Designing a minibinder against a Methylobacterium transcriptional regulator

The target is a transcriptional regulator from Methylobacterium.

Target sequence, possibly a single domain of the protein: MEKELIRAGRALLGWSQEDLAQHSGVSRQIIARFENGSRQPHSANLQQLVSALRAAGVTEVRRKDGSAGVIASAEALQAARNAGGGSA

Starting binder sequence: SEARKARIEAAIASIQGAKNLIRDFQKEFAEGKGKPKKVVFPLPNPDGGEPVLYPMLISDESAKDPDFFDRHISALSERENEARAKLAELS

Here is the predicted structure of the unmutated complex.
Amino acid sequence: MEKELIRAGRALLGWSQEDLAQHSGVSRQIIARFENGSRQPHSANLQQLVSALRAAGVTEVRRKDGSAGVIASAEALQAARNAGGGSA
Amino acid sequence: SEARKARIEAAIASIQGAKNLIRDFQKEFAEGKGKPKKVVFPLPNPDGGEPVLYPMLISDESAKDPDFFDRHISALSERENEARAKLAELS
């Protein structure tokens, strides 16, 4: 999953940066820097973020023409909403 | 200006790709193979800055609407036309 898709995947799940930090083990400050696109992310951090999003049911959709997006099933979105644990 | 042209061209290509992906989803639903899902396309900003996140919620209800996919394609076409107008002004 490309780094540009991390923000899209987090948004797809309805996760805050803090939620992604808790699920990935990557600090919220590092996530904010990656999403701003200001610097190349460290590869270990990128892998942790991708793994967390993938475990939550996010997949990348890609075509030969280079288009990309992220998708999640209705079931994955419901599970991620419950697991995201917004203490409301 | 060469960097500006490249940004605008990349945005147009990304929008065209998103439209093609939506057409793929439309075909899947027409063939009875489509499944409910949410899609987010990160579209490059032609003026620079953060990409725009374009969401599309495909539900059983929305997919029954014969115009659902075309409305999204039309919305992206409007964005594409705006970017093309900016590109033409740089010529």

Every structure and every statement about binding below comes from prediction, not measurement.

What does D24A/F25I do to the starting design?

Result: Affinity is expected to stay about the same, so the starting design remains the current lead. In the binder's first helix, D24 forms a salt bridge with target R63, which alanine only grazes. F25 brushes target I71, while isoleucine finds no steady contact. Elsewhere, binder N20 stops packing against target R63 and binder P42 picks up target E4. The salt bridge appears dispensable.

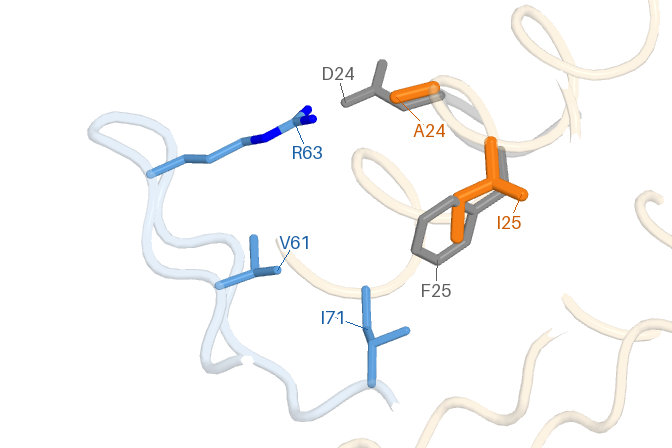
D24A/F25I with target V61, R63 and I71, showing old side chains in gray, new ones in orange and target residues in blue. Each close-up shows one of several predicted models, with close polar atoms joined by dashes; a bond that most other predictions lack is treated as absent in the text.

How does V39L/V40F fare on the binder's first strand?

Result: The pair is expected to reduce affinity. In the current lead, V39 rests on target I71, while V40 sits against target A8 and L12 and shares a backbone hydrogen bond with target V70. The variant cannot be placed reliably, so its contacts are unknown, but phenylalanine may be too bulky for valine's space.

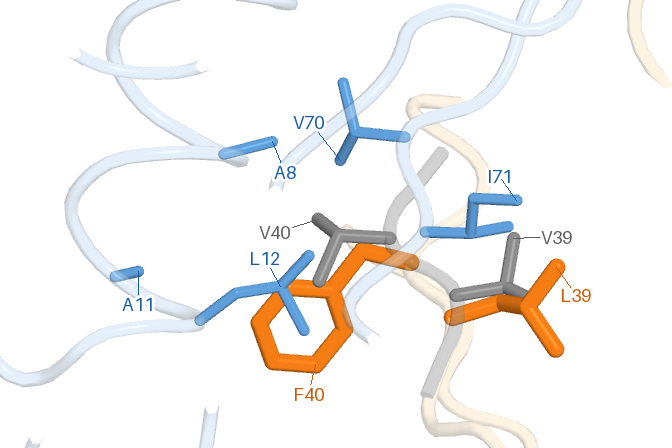
V39L/V40F beside target A8, A11, L12, V70 and I71.

What happens with two new glutamates, N20E/L53E?

Result: A large reduction in affinity is expected. N20, in the first helix, lies against target R63 and hydrogen-bonds to target D65. L53, on the second strand, covers R7 and A8 of a target helix. No dependable bound structure emerges, perhaps because a charge replaces nonpolar packing at 53, though either change could be responsible.

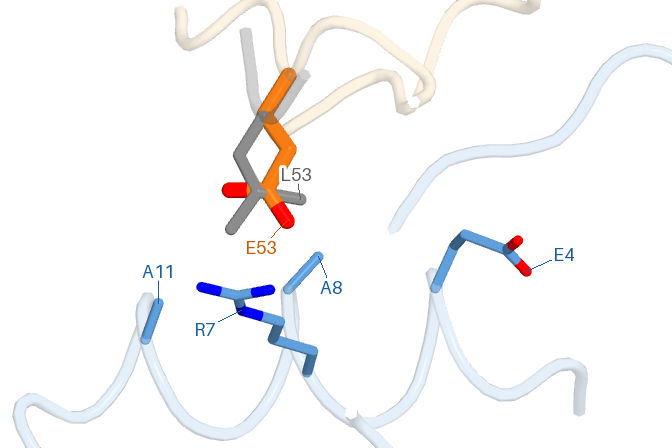
L53E with target E4, R7, A8 and A11.

And what about D24N/L53K?

Result: This is also expected to reduce affinity sharply, and the binder's placement is uncertain. Asparagine removes the charge that pairs with target R63, while lysine puts a positive charge near target R7. Since the first variant tolerates losing D24, lysine is the likelier cause.

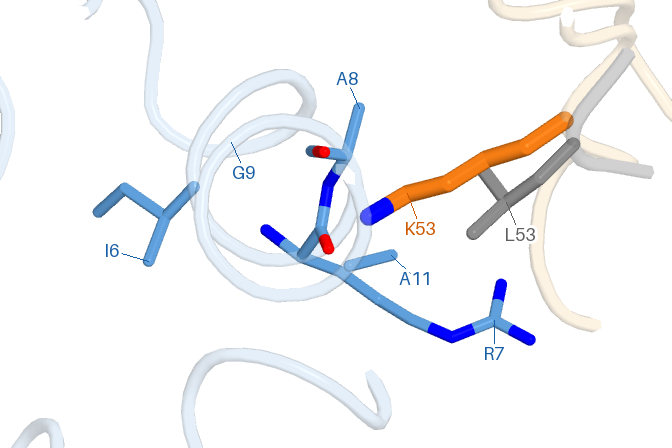
L53K laid onto the earlier design's pose, with target I6, R7, A8, G9 and A11.

Where does A18D/L53I leave the design?

Result: Predicted affinity falls steeply, with no trustworthy model of the complex. A18, in the first helix, only skims target S67, and aspartate adds bulk and charge there. Isoleucine keeps position 53 nonpolar but branches closer to the backbone, which may spoil the fit against target R7 and A8.

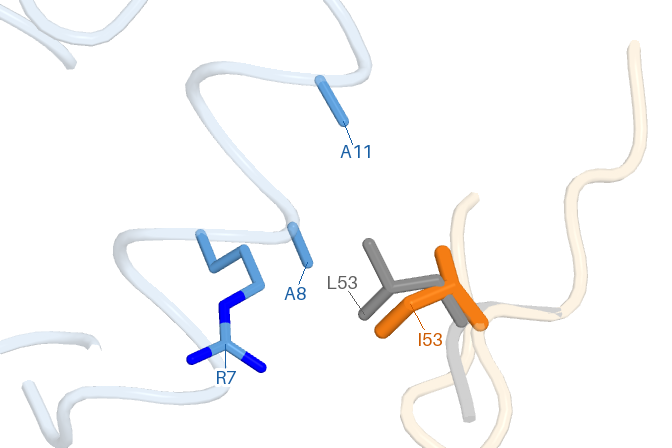
L53I alongside target R7, A8 and A11.

What comes of replacing two first-strand lysines, K37M/K38I?

Result: The changes are expected to reduce affinity greatly. K37 lightly touches target I71, A72 and S73. K38 lies against target L12 and L77 and pairs its backbone with target A72. The variant has no reliable placement. Lysine's long, flexible hydrocarbon stem can pack against leucines, and a shorter, branched isoleucine may not reproduce that.

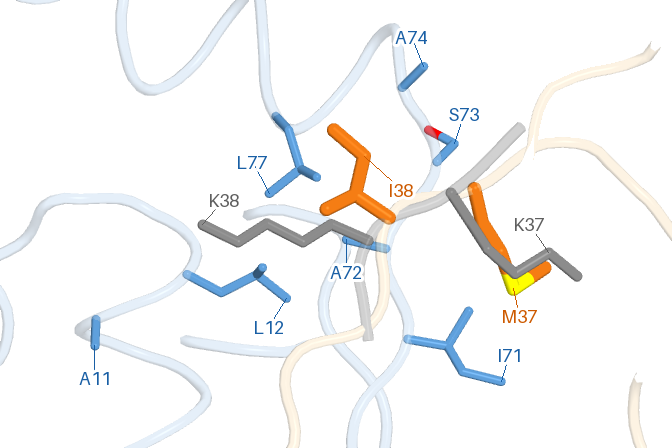
K37M/K38I with target A11, L12, I71, A72, S73, A74 and L77.

How does L21V/V39L compare?

Result: It is expected to enhance affinity and becomes the current lead. In the first helix, V21 meets target V61 and R63 just as leucine does, and L39 keeps the contact with target I71. Binder P42 also gains target E4. With the same partners at both changed positions, the contacts do not readily explain the gain. Leucine is evidently acceptable at 39 here, which points to V40F in the earlier loss.

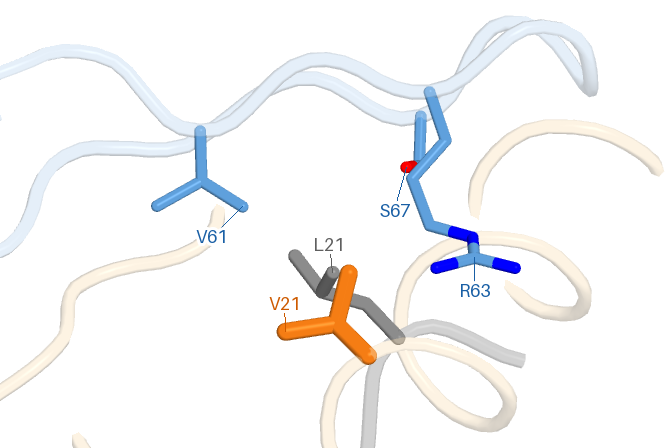
L21V next to target V61, R63 and S67.

What does F25L/L53I do on this new background?

Result: Expected affinity is much reduced. In the current lead, F25 rests against target I71, and L53 still covers target R7 and A8. The variant gives no convincing complex. Both changes preserve nonpolar character, so shape seems to matter at one or both sites.

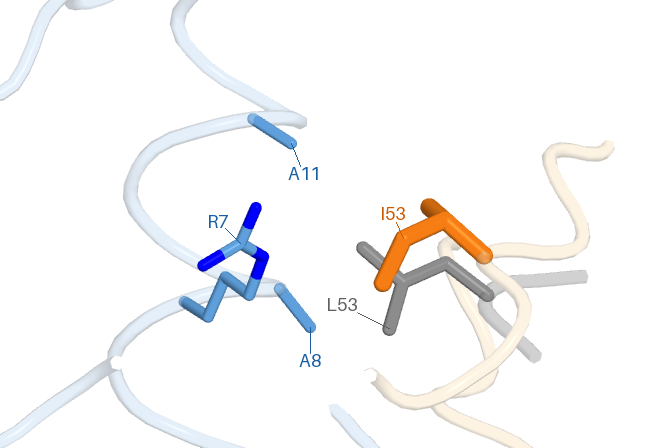
L53I with target R7, A8 and A11.

What is the effect of L39V/P42W?

Result: This variant is expected to reduce affinity substantially. The restored V39 still contacts target I71. P42, on the first strand, nestles against target E4, L5 and A8. Tryptophan gives up L5 but adds target A68, G69 and V70, including a backbone hydrogen bond to A68. Meanwhile, binder P51 and L53 both lose their hold on target R7. Those losses, along with the reversal at 39, may outweigh the new contacts.

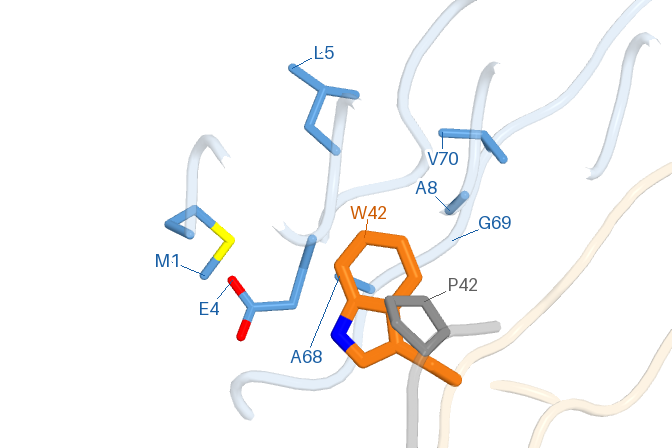
P42W among target M1, E4, L5, A8, A68, G69 and V70.

How does the design respond to L39M/L53E?

Result: A severe drop in affinity is predicted, and the bound arrangement is unresolved. Methionine replaces the leucine on target I71, and glutamate replaces the one on target R7 and A8. Both variants carrying L53E fare badly, suggesting that this patch is a poor home for a charge despite the arginine.

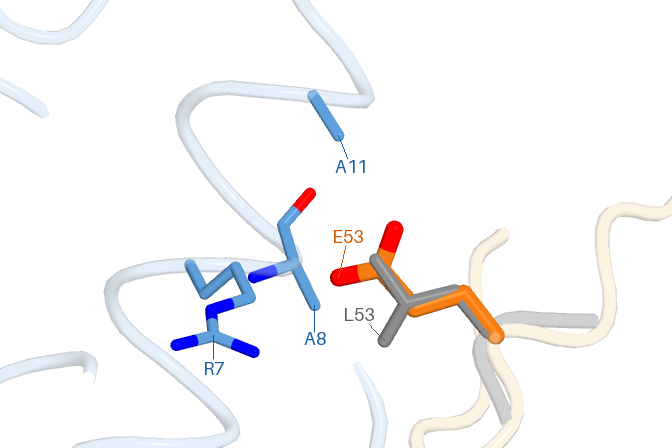
L53E beside target R7, A8 and A11.

What if two isoleucines go in together, F25I/L53I?

Result: They are expected to reduce affinity by a wide margin. The changes affect packing against target I71, R7 and A8, and no secure placement remains. L53I has now accompanied a large loss with three different partners, which implicates it without isolating it.

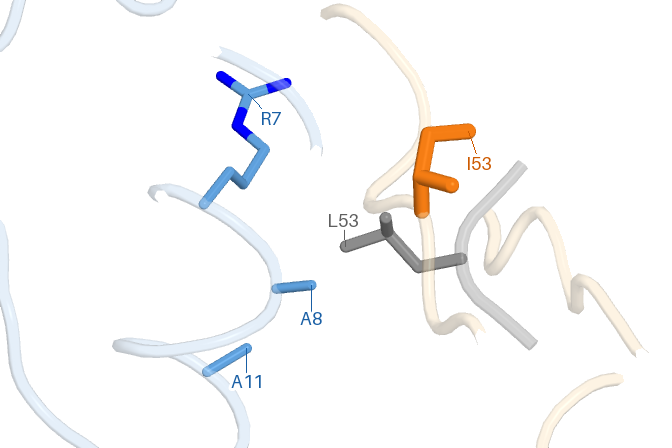
L53I shown with target R7, A8 and A11.

Back on the first strand, how does L39Q/P42A turn out?

Result: A major reduction in affinity is expected. Glutamine puts a polar amide where L39 meets the nonpolar target I71, and alanine lacks the proline ring that sits against target E4, L5 and A8. The modelled complex is too uncertain to show what either new residue touches. Poorer packing at both sites is plausible, but their contributions cannot be separated.

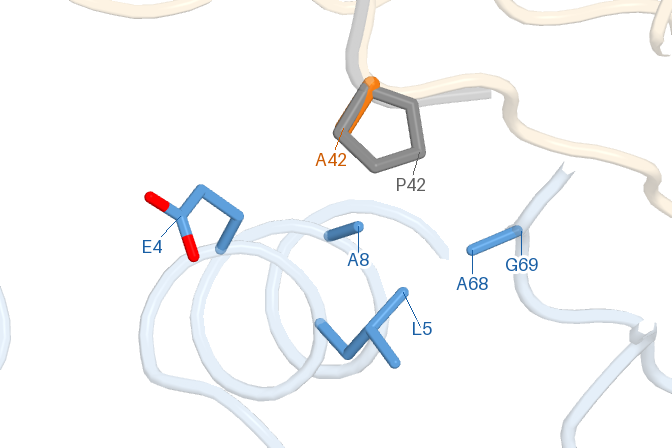
P42A laid onto the earlier design's pose, with target E4, L5, A8, A68 and G69.

What about a pair of glutamines, P51Q/L53Q?

Result: Affinity is expected to be far lower. P51, in a binder loop, touches target E4 and hydrogen-bonds through its backbone to target R7, which L53 also contacts. The variant's own contacts cannot be read with confidence, but even an uncharged polar residue may be a poor substitute for leucine at 53.

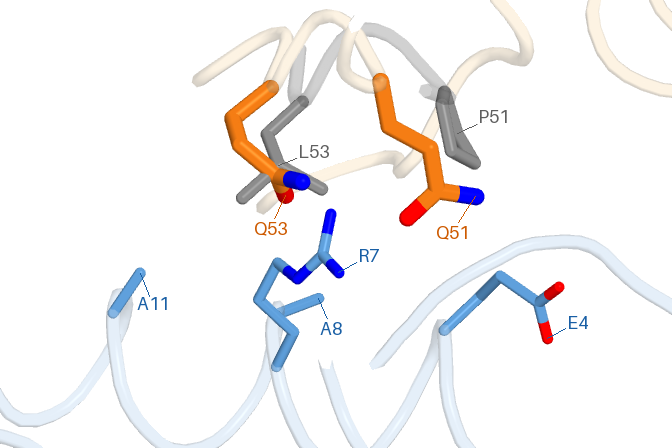
P51Q/L53Q with target E4, R7, A8 and A11.

What follows from G17E/K38A?

Result: The combination is expected to reduce affinity. G17, in the first helix, makes only glancing contact with target R63 and D65, whereas glutamate lies against R63 and forms a salt bridge with it. At 38, alanine keeps the backbone hydrogen bond to target A72 but loses lysine's packing against target L12 and L77. One reading is that the lysine stem is worth more than the added salt bridge, which would fit the earlier sign that a charge pair with R63 contributes little.

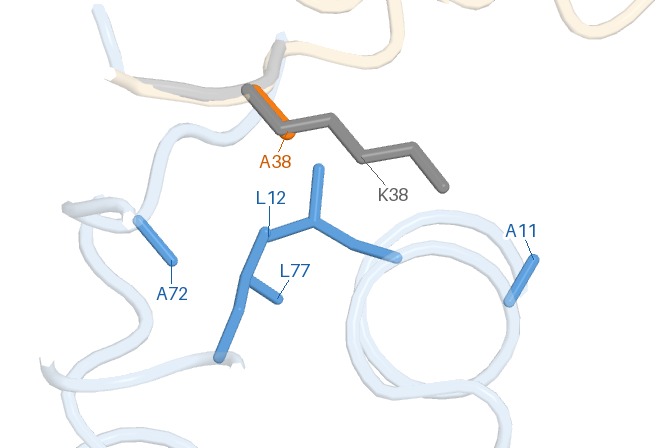
K38A beside target A11, L12, A72 and L77.

What does P42S do on its own?

Result: This single change is expected to reduce affinity drastically. Proline contacts target E4, L5 and A8, and with serine the binder has no well-defined position on the target. Here the loss can be assigned to one site. A small polar side chain probably cannot replace the ring's packing, and proline's restraint on the backbone may matter too.

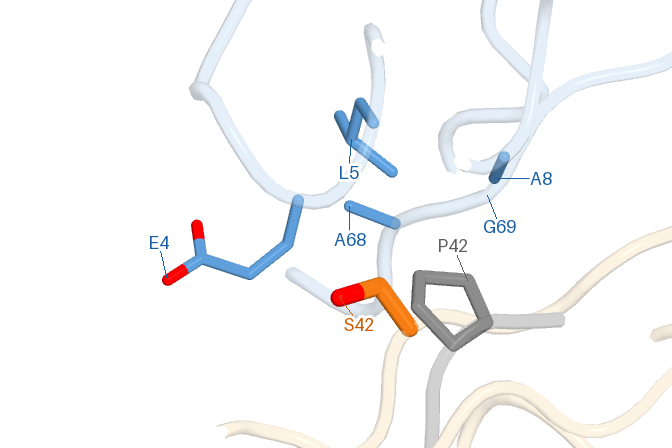
P42S with target E4, L5, A8, A68 and G69.

And what does P51D do on its own?

Result: The change is expected to enhance affinity, and it joins L21V/V39L in the current lead. Aspartate keeps the loop's backbone hydrogen bond to target R7 and gives up proline's contact with target E4. Next door, binder E50 now packs against R7. Farther away, binder K38 gains a hydrogen bond to the backbone of target L12 and loses touch with target L77. Replacing proline may let the loop settle better around R7, and a negative charge may suit the arginine's surroundings, although D51 shows no salt bridge.

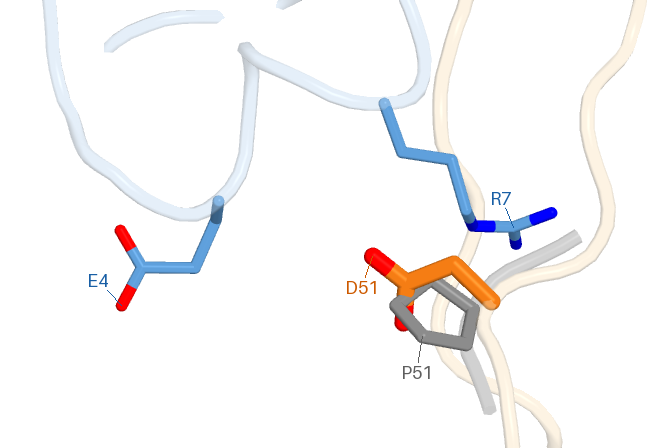
P51D next to target E4 and R7.

How does D24L/E50D measure up against that design?

Result: Predicted affinity is greatly reduced. By this stage D24 has no consistent contact with the target, and leucine makes none either. In the loop, E50 both packs against target R7 and forms a salt bridge with it, while the shorter aspartate keeps only the packing. Binder K38 also trades its hydrogen bond to target L12 for its former contact with target L77. Shorter reach at 50 may be the problem, but an effect of leucine on the binder's own helix cannot be excluded.

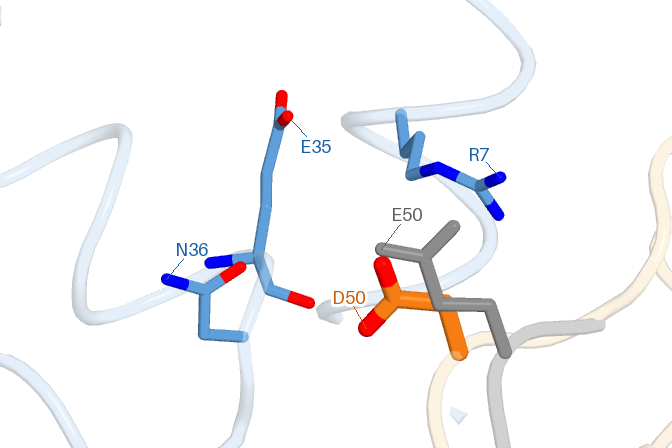
E50D with target R7, E35 and N36.

What happens with E50M/L57Q?

Result: These changes are expected to enhance affinity, and both are carried into the current lead. Methionine lies against target R7 without glutamate's salt bridge. Position 57, on the second strand, makes no lasting target contact as either leucine or glutamine. Since the salt bridge disappears here as well, its loss alone is unlikely to explain the previous variant. A long side chain that can run along the arginine may matter more than charge, though L57Q could also be helping indirectly.

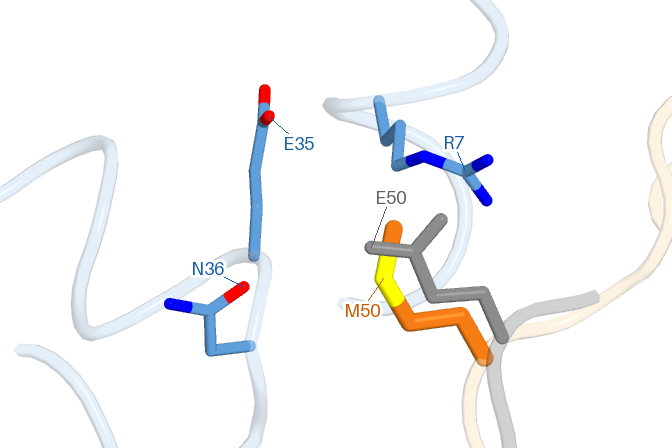
E50M with target R7, E35 and N36.

That last variant is the best design overall. It differs from the start by L21V/V39L/E50M/P51D/L57Q, changes that together are expected to enhance affinity greatly, and its interface is modelled with confidence.

Final binder sequence: SEARKARIEAAIASIQGAKNVIRDFQKEFAEGKGKPKKLVFPLPNPDGGMDVLYPMQISDESAKDPDFFDRHISALSERENEARAKLAELS

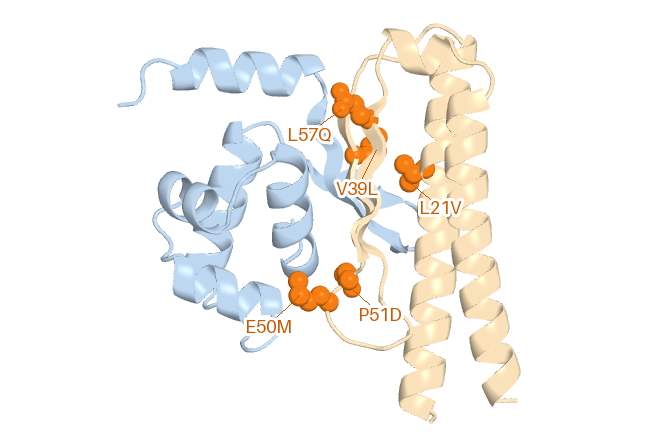
The whole final complex, with the target in pale blue, the binder in pale orange and the side chains that differ from the start as orange spheres.

The predictions favor a binder that pairs a strand with the target's strand while covering the nearby target helix. Backbone hydrogen bonds link binder V40, K38 and P36 to target V70, A72 and A74, respectively. Along that stretch, the favored side chains are a long lysine at 38 against target L12, a compact valine at 40 against target A8 and L12, and proline at 42 against target L5 and A8. Binder F25, K37 and L39 gather around target I71, and V21 adds nonpolar contact with target V61 and R63. The benefit of V21 and L39 is seen only as a pair.

Around target R7, the predictions favor leucine at 53, aspartate at 51 with its backbone hydrogen bond intact, and probably a long side chain such as methionine at 50. Every variant that replaces L53, whether with a charged residue, glutamine or even isoleucine, is expected to bind far more weakly, though each also carries a second change.

The predictions therefore argue against replacing L53 or P42 and, less directly, against a bulky ring at 40 or shorter side chains at 38 and 50. Salt bridges to target R63 or R7 do not appear essential, and the modelled interface seems to depend more on backbone pairing and closely fitted packing.